# Tuning a minibinder against a Paracoccus DUF2846 protein

The target was a DUF2846 domain-containing protein from Paracoccus.

Target sequence: MNFWLRVICLLLMPLAAWAEDRPRAGILWNRSGLPATFPLQVKTLPGKDYVVFLVDPDTDDPAIAGYIRGGTFFRLLVPPGNYLLRFAYGTDWRGQDDLFGPDTGWTQIDKPLDFRVIGTSRRSGYLVTLIEENGSMKIVEAAPQDWCQSLRRSSQIREYPKDLPGTTDRDAPKLRYLDQQVQIYDRLCA

Starting binder: QNFEELYNLDFKNMSIEQLKQFKKMFAKAVEQYEKTDPDSYEAQQVKSMHSSVSYQLEKKEKEQQ

This is the structural model for those sequences.
């Protein structure tokens, strides 16, 4: 066996053990104690990744966090509430405690966004756009993008656990939920 | 029709026994969606619910110490 081949393999293996793979885009955690059903879309340019934190402006407690792969489509479902959006950003993911390391950048929306049910079928939502200019990350737009639920989406009511994979009838609490079929989806309100 | 029951869940007001039941149920659902369609809307919902109920359970159990 070639000595140089063994040396090369040893040098490559420790490098892989130190790097953290980029998370899948989407939810990291939800600490709100509430279901997350309100839409937040975030537009970003490629080049950096982001963590969005939705933060209670009164307590400074983050309620939910999501991972954004820069330049790709991103939508997070958010619990009801009034939240400041705080973004961490960088290029070298090191995990949830260290984020992107010492070079982690931060930016925050100027005003909280309100996520609530309006009437019986309208859920408030937002499209937020970030750009980077000369090394400064800016939130340049935060526009309403409400979702309206059609009757087609609410045509199937199911009980836990019979219709949810991985559960049994005996162990589940007796609750009902809306089963939103692939053929029925949310739409932007006119 | 009252289709808002799932959207009106509040894990903060549930007992430890209720939270344990929900945590078990959502953990199984997360496992199944990770095998079939991990990026779906439904997968995001169950991951979020599992995370929220798990956090509340830990918090309530620490309060009993």
């Amino acid at each position: 066996m070639n000595f140089w081949l063994r040396v090369i393999c040893l040098l490559l293996m420790p490098l892989a053990a130190w790097a953290e793979d980029r998370p899948r885009a989407g939810i990291l955690w939800n600490r709100s104690g509430l279901p997350a059903t309100f839409p937040l879309q975030v537009k970003t340019l490629p080049g950096k990744d982001y963590v969005v934190f939705l933060v209670d402006p009164d307590t400074d407690d983050p309620a939910i966090a999501g991972y954004i792969r820069g330049g790709t489509f991103f939508r997070l479902l958010v619990p009801p509430g009034n939240y400041l959006l705080r973004f961490a950003y960088g290029t070298d993911w090191r995990g949830q405690d260290d984020l992107f390391g010492p070079d982690t950048g931060w930016t925050q929306i100027d005003k909280p966004l309100d996520f609530r049910v309006i009437g019986t079928s309208r859920r408030s939502g937002y499209l937020v756009t970030l750009i980077e200019e000369n090394g400064s990350m800016k939130i340049v737009e935060a526009a309403p993008q409400d979702w309206c639920q059609s009757l087609r989406r609410s045509s199937q009511i199911r009980e836990y656990p019979k219709d949810l994979p991985g559960t049994t009838d005996r162990d589940a609490p007796k609750l009902r939920y809306l089963d939103q079929q692939v053929q029925i989806y949310d739409r932007l309100c006119a | 029709q009252n289709f808002e029951e799932l959207y009106n869940l509040d894990f903060k007001n549930m007992s430890i026994e209720q939270l344990k039941q929900f945590k078990k149920m959502f953990a199984k659902a997360v496992e199944q969606y990770e095998k079939t369609d991990p990026d779906s809307y439904e997968a995001q919902q169950v991951k979020s619910m599992h995370s929220s109920v798990s956090y509340q359970l830990e918090k309530k159990e620490k309060e009993q110490q």

Every structure and outcome we discuss was predicted by a structural model, so the effects are plausible but untested.

## Helix 2 and the binder's N-terminal loop

With our first candidate, S52Q, predicted binding dropped sharply. S52, in the binder's helix 2, had packed against the target's N30, shared a backbone hydrogen bond with it, and hydrogen-bonded to the backbone of target G33 and L34. With glutamine, the model could not place the binder reliably. A short serine probably fitted this close approach better than a long amide. The starting binder remained the working design.

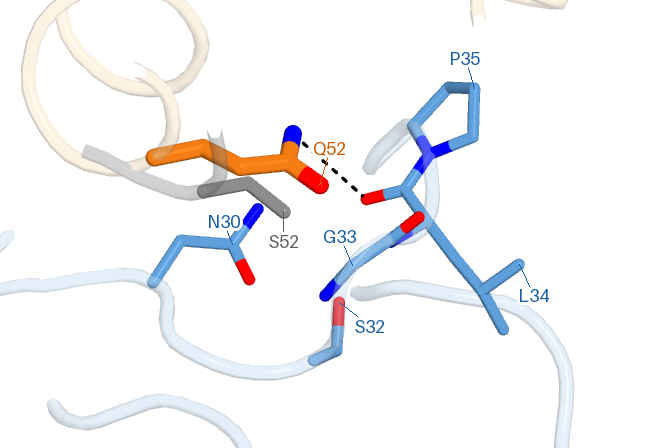
S52Q beside target N30, G33 and L34, with the old side chain gray, the new one orange and target residues blue. Dashes in these pictures mark polar contacts in a single prediction; a bond that most other predictions lack is treated as absent in the text.

Adding L6Q was predicted to make little difference to binding. L6, in the binder's N-terminal loop, had rested on the target's Y160 and Y177, whereas glutamine found no lasting partner. That hydrophobic contact was apparently dispensable, but we gained nothing, so leucine stayed.

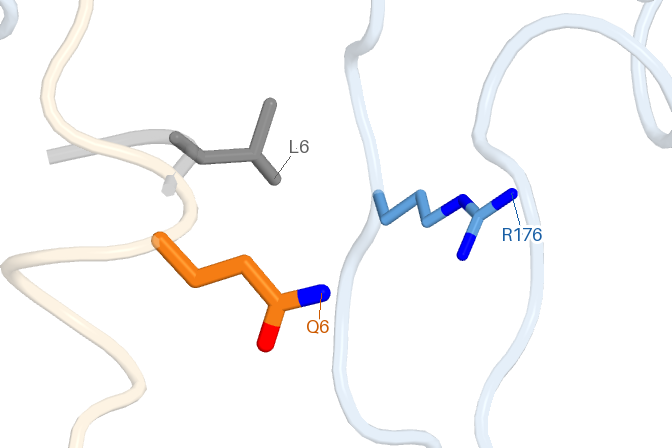
L6Q near target R176, with the old binder overlaid on the new pose.

According to the prediction, F11T/E42Q made the binder worse at holding the target. In the binder's loop, threonine kept F11's backbone hydrogen bond to target G33 but traded the ring's packing for another hydrogen bond there. E42, in helix 2, had only grazed target Q180, and glutamine made no consistent contact. Elsewhere, binder M49 replaced L9 against target P35, K12 reached target G33, and K28 left target G166. Losing the ring was a plausible cost, though the pair could not prove it. Neither mutation was kept.

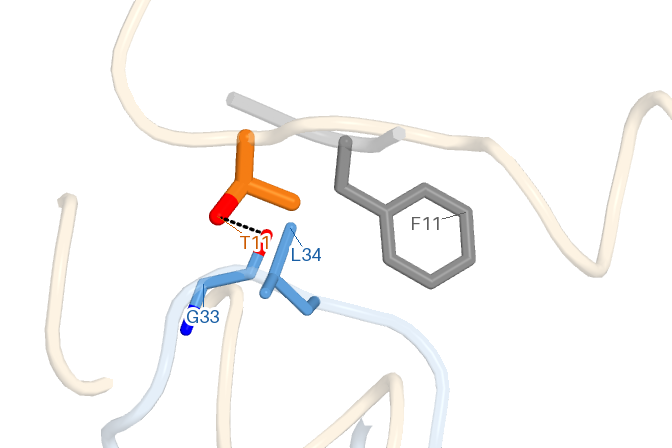
F11T next to target G33 and L34.

The L6E/S48A form was predicted to grip the target far less tightly. L6 had supplied packing on the target's two tyrosines, and S48, in helix 2, a hydrogen bond to target N30. With both replaced, no reliable pose emerged. The tolerance of L6Q cast suspicion on the lost serine hydroxyl, but glutamate also brought a charge that glutamine had not tested. We stayed with the starting binder.

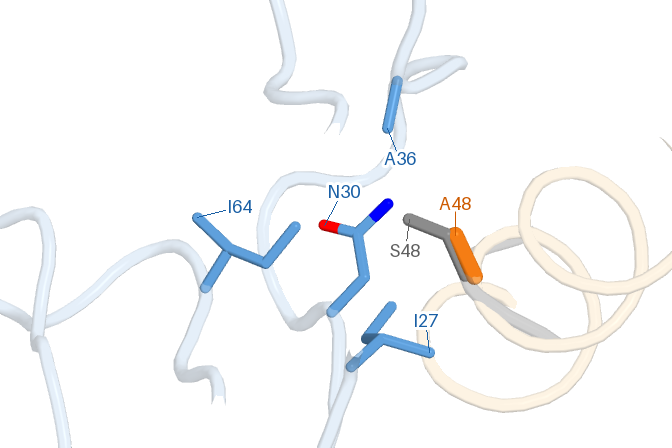
S48A among target I27, N30, A36 and I64.

## Around the target's R75, L34 and N30

Q44E was favorable for predicted binding. Q44, in helix 2, had only brushed the target's I27. Glutamate formed a salt bridge with target R75, hydrogen-bonded to the backbone of target L77 and packed against that residue. Binder M49 also took over from L9 on target P35. Glutamate is nearly the same shape as glutamine, so the gain most likely came from placing a negative charge beside the arginine. This candidate became the working design.

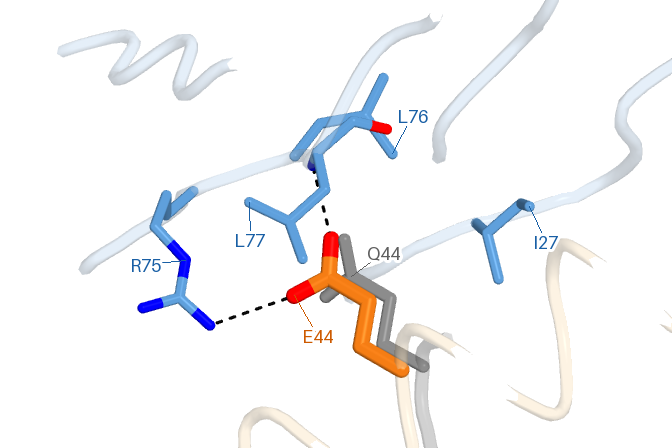
Q44E with target I27, R75, L76 and L77.

With D10L, the binder was expected to bind much less tightly. D10, in the N-terminal loop, had lain against the target's L34. Leucine might seem a natural partner for another leucine, yet it held no stable contact. The pose moved, and binder Y7 slid from target T37 to P35. Aspartate may have helped shape the loop, although the contacts alone did not explain so large a loss. D10 stayed.

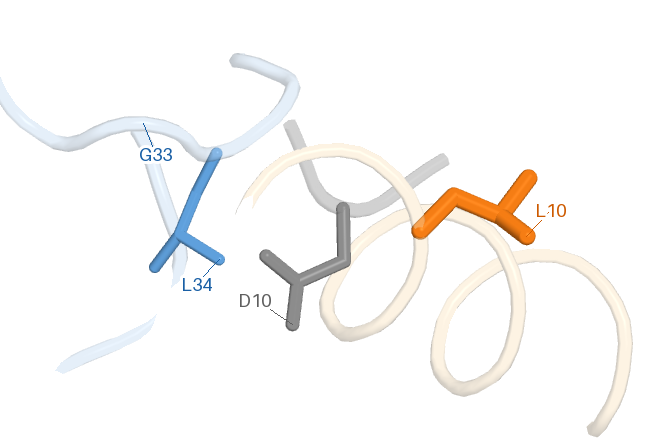
D10L beside target G33 and L34.

Given S48N, predicted binding fell steeply. Asparagine can make hydrogen bonds too, but in place of the serine that bonded to target N30, it left the model without a dependable pose. Polarity was evidently not enough, and the larger side chain probably did not fit between helix 2 and the target. We kept serine.

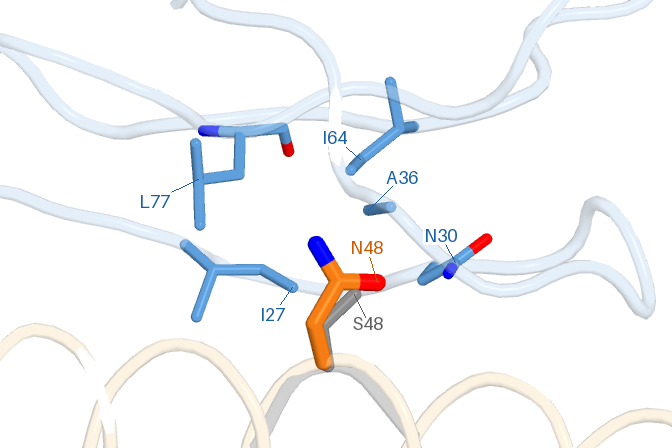
S48N near target I27, N30, A36 and I64, with the variant overlaid on the earlier design's pose.

Adding E4D/S48M was predicted to make binding far weaker. E4, in the binder's loop, had been at the very edge of contact with target Q149, while S48 had held its hydrogen bond to target N30. Again the binder could not be placed with confidence. Methionine, bulky and lacking a hydroxyl, was the likelier cause given S48N, though E4D was not tested separately. The working design still carried only Q44E.

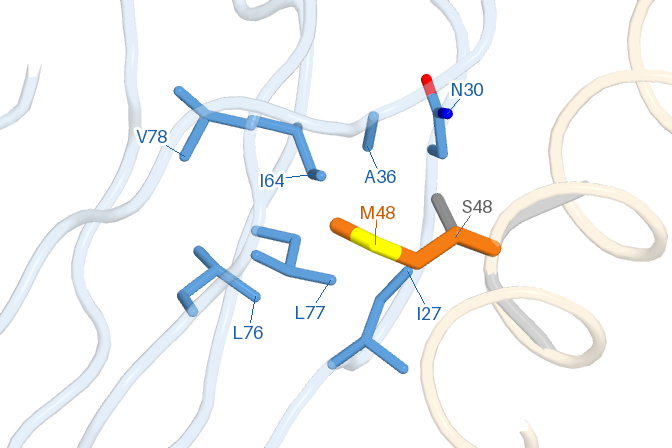
S48M among target I27, N30, I64 and L77, with the variant overlaid on the earlier design's pose.

## The binder's N-terminus and its two helices

According to the model, F3I/M49A made the binder better at holding the target. F3, near the binder's N-terminus, had lacked a regular partner, and isoleucine packed on target L151. In helix 2, alanine gave up M49's contact with target P35. The pose adjusted: binder L9 returned to P35, Q21 met target P173, and Y41 hydrogen-bonded to target R123. The new hydrophobic contact, the room left by methionine, or both could have helped. Both mutations joined Q44E in the working design.

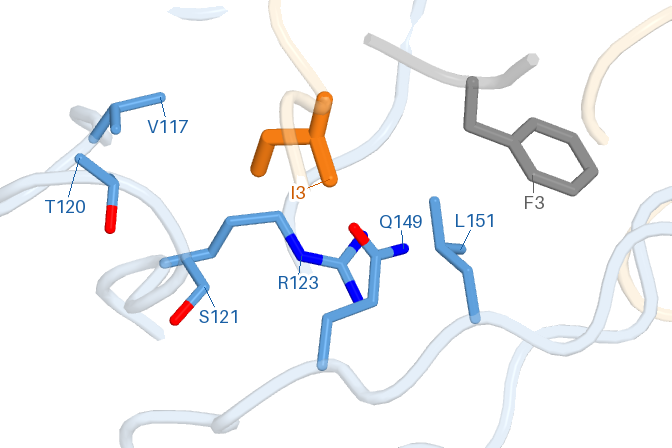
F3I near target R123, Q149 and L151, with the old binder overlaid on the new pose.

The S48A form of this design was predicted to grip the target less tightly. Alanine preserved the backbone hydrogen bond from position 48 to target N30 but lost the one made by the side chain. The pose shifted, and binder E44 lost its hydrogen bond to the backbone of target L77. Taken with asparagine and methionine, this suggested that the site needed both small size and a hydroxyl. S48 stayed.

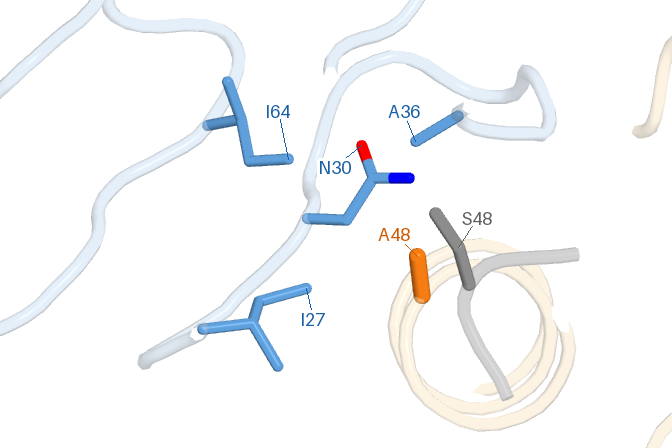
S48A facing target N30, with I27, A36 and I64 nearby.

F11W/Y41F was unfavorable for predicted binding. Tryptophan reproduced F11's backbone hydrogen bond to target G33 and its packing on target G33, L34 and P35, so the larger ring added no partners. In helix 2, phenylalanine stayed on target L77 but lost Y41's packing on W147 and hydrogen bond to R123. Binder S48 also lost its backbone bond to target N30. These losses could account for the decline, but we could not divide it between the mutations, and kept neither.

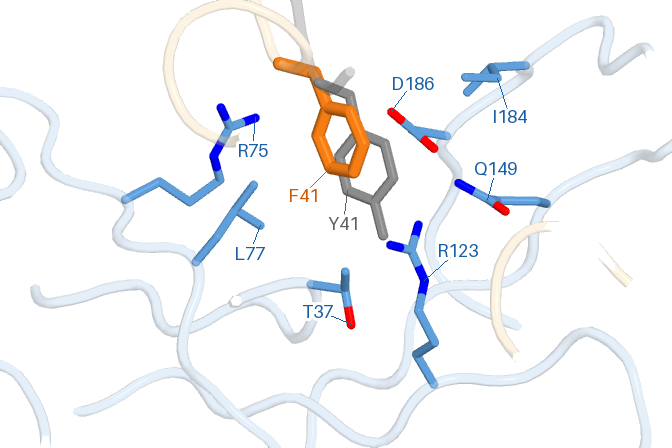
Y41F with target R75, L77 and R123.

With Q21H/E42K, the binder was expected to bind about as tightly as before. Histidine, in helix 1, dropped Q21's contact with target P173. E42 had only skimmed target I184, and lysine settled on nothing. The pose shifted and binder Q45 came against target L77. Since even a charge reversal was tolerated, both positions looked peripheral. The working design was unchanged.

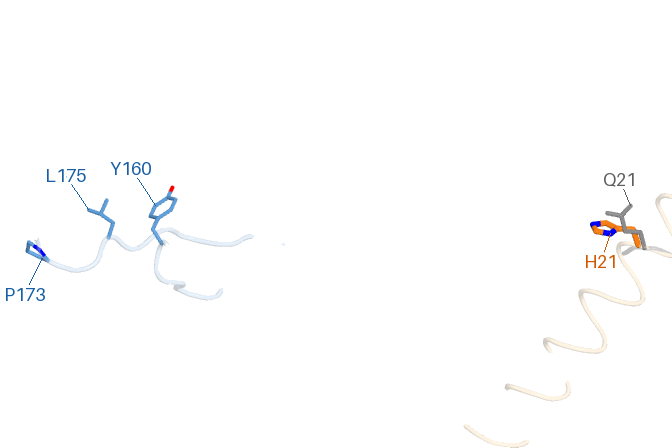
Q21H near target Y160, P173 and L175.

## Along the target's strands and the G33 loop

Given S52N, predicted binding dropped. Asparagine kept serine's contacts with target N30, G33 and L34 and added packing on G33, which binder K12 also reached. However, the pose moved and binder S48 lost its backbone hydrogen bond to target N30. As with glutamine, extra bulk at position 52 probably disturbed the seating of helix 2, here less severely. We retained serine.

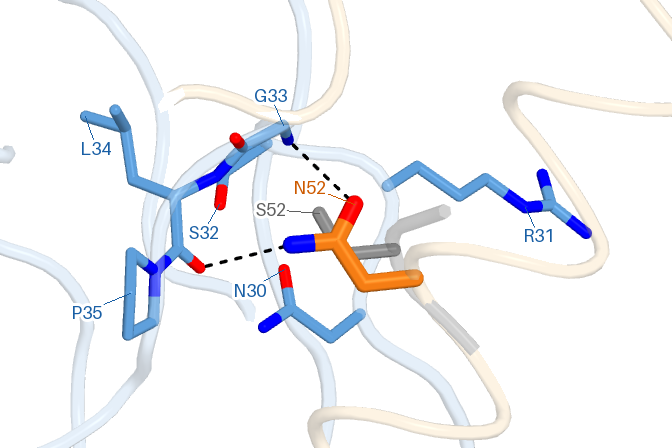
S52N against target N30, G33 and L34.

Adding E44R was predicted to make binding much weaker. Arginine still packed on target L77, but the hydrogen bond to that residue's backbone was gone, and the salt bridge with target R75 gave way to two neighboring positive charges. We had now seen negative, neutral and positive side chains here, and their order of preference fitted a charge interaction with R75. Glutamate stayed.

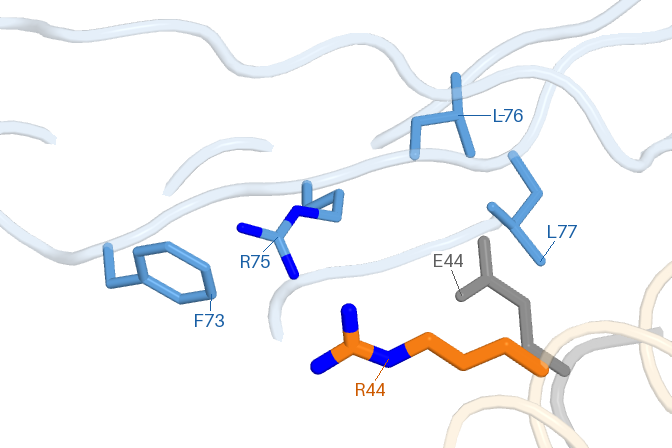
E44R beside target R75, L76 and L77.

The prediction was that I3V/K28P made the binder worse at holding the target. The shorter valine touched target Q149 instead of the hydrophobic L151. Neither lysine nor proline at position 28 had a persistent target contact, but proline lacks a backbone NH and could have strained helix 1. Either mutation might have been responsible, and both were set aside.

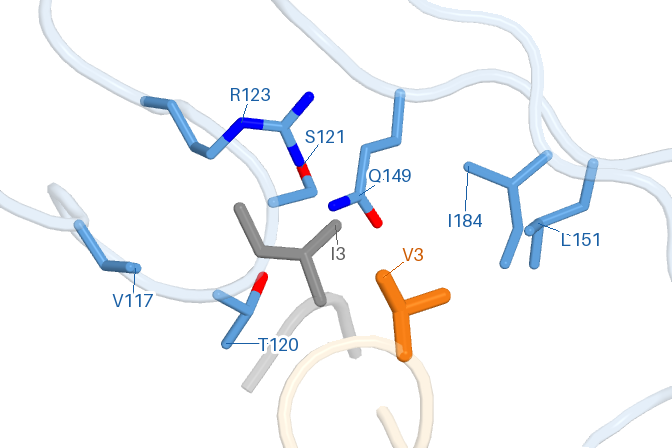
I3V near target Q149 and L151.

The Q1K/Y7H form was predicted to grip the target about as tightly as the working design. Lysine lost Q1's marginal contacts with target T120 and L151. As the pose shifted, histidine in the loop exchanged Y7's packing on target T37 for F38 and V117, and binder K12 reached target G33. One set of contacts seemed to substitute for another, so we carried neither mutation forward.

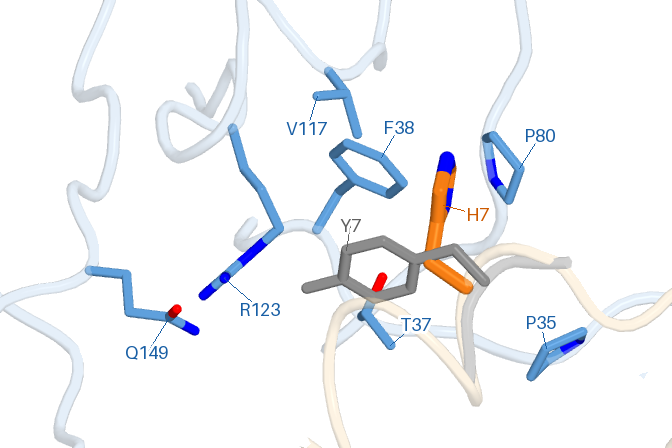
Y7H among target T37, F38 and V117.

Y7W/Y41I was favorable for predicted binding. Tryptophan kept the contact with target T37 and extended to P35, which binder L9 vacated. Isoleucine held on to target W147 while giving up Y41's contacts with target L77 and R123, and binder I3 gained packing on target L178. The broader ring may have covered the target's surface better, though neither mutation was tested alone. The hydrogen bond to R123, also absent with Y41F, was evidently not essential. This became the working design.

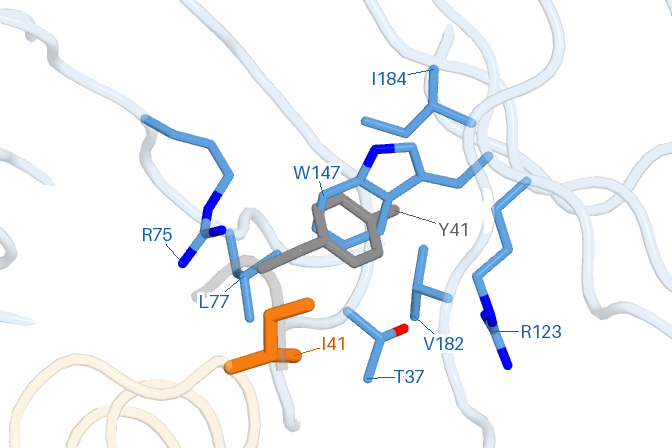
Y41I with target L77, R123 and W147.

## What the target wanted from a binder

The best design overall carried F3I/Y7W/Y41I/Q44E/M49A. It was predicted to bind far better than the starting binder, and its interface was modelled with confidence.

Final binder: QNIEELWNLDFKNMSIEQLKQFKKMFAKAVEQYEKTDPDSIEAEQVKSAHSSVSYQLEKKEKEQQ

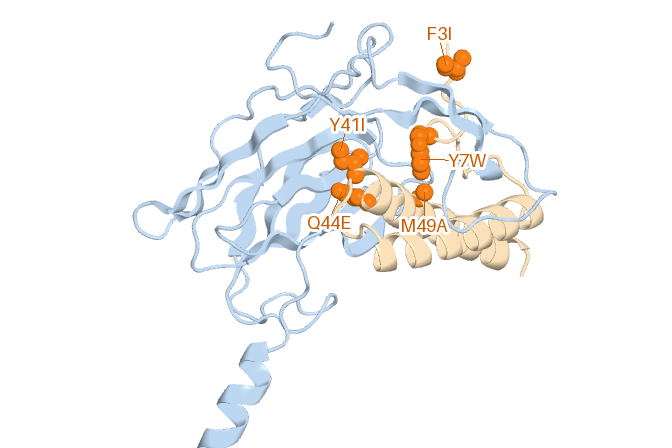
The whole final complex, with the target pale blue, the binder pale orange and the side chains that differ from the start as orange spheres.

The clearest preferences lay in helix 2. The predictions favored serine at binder positions 48 and 52, hydrogen-bonding to the target's N30 and the backbone of G33 and L34. Every larger replacement fared worse, as did removing the hydroxyl at 48. They also favored glutamate at 44, pairing with target R75 and reaching the backbone of L77, and strongly disfavored arginine there.

Around that core, the predictions favored hydrophobic packing: binder I3 finished on target I157 and L178, W7 on P35 and T37, F11 on G33 through P35, and I41 on W147. These choices, like alanine at 49, rested on paired mutations and were less certain. Binder D39 against target R24, and F22 against target P173 and L175, were present at both start and finish but never tested.

Binder positions 1, 6, 21 and 42 tolerated at least one substitution with little predicted effect. The predictions argued against leucine in place of D10 and, more tentatively, against replacing F11 or putting proline in helix 1. Above all, they favored keeping the side chains facing the target's N30 small and the one facing R75 negative.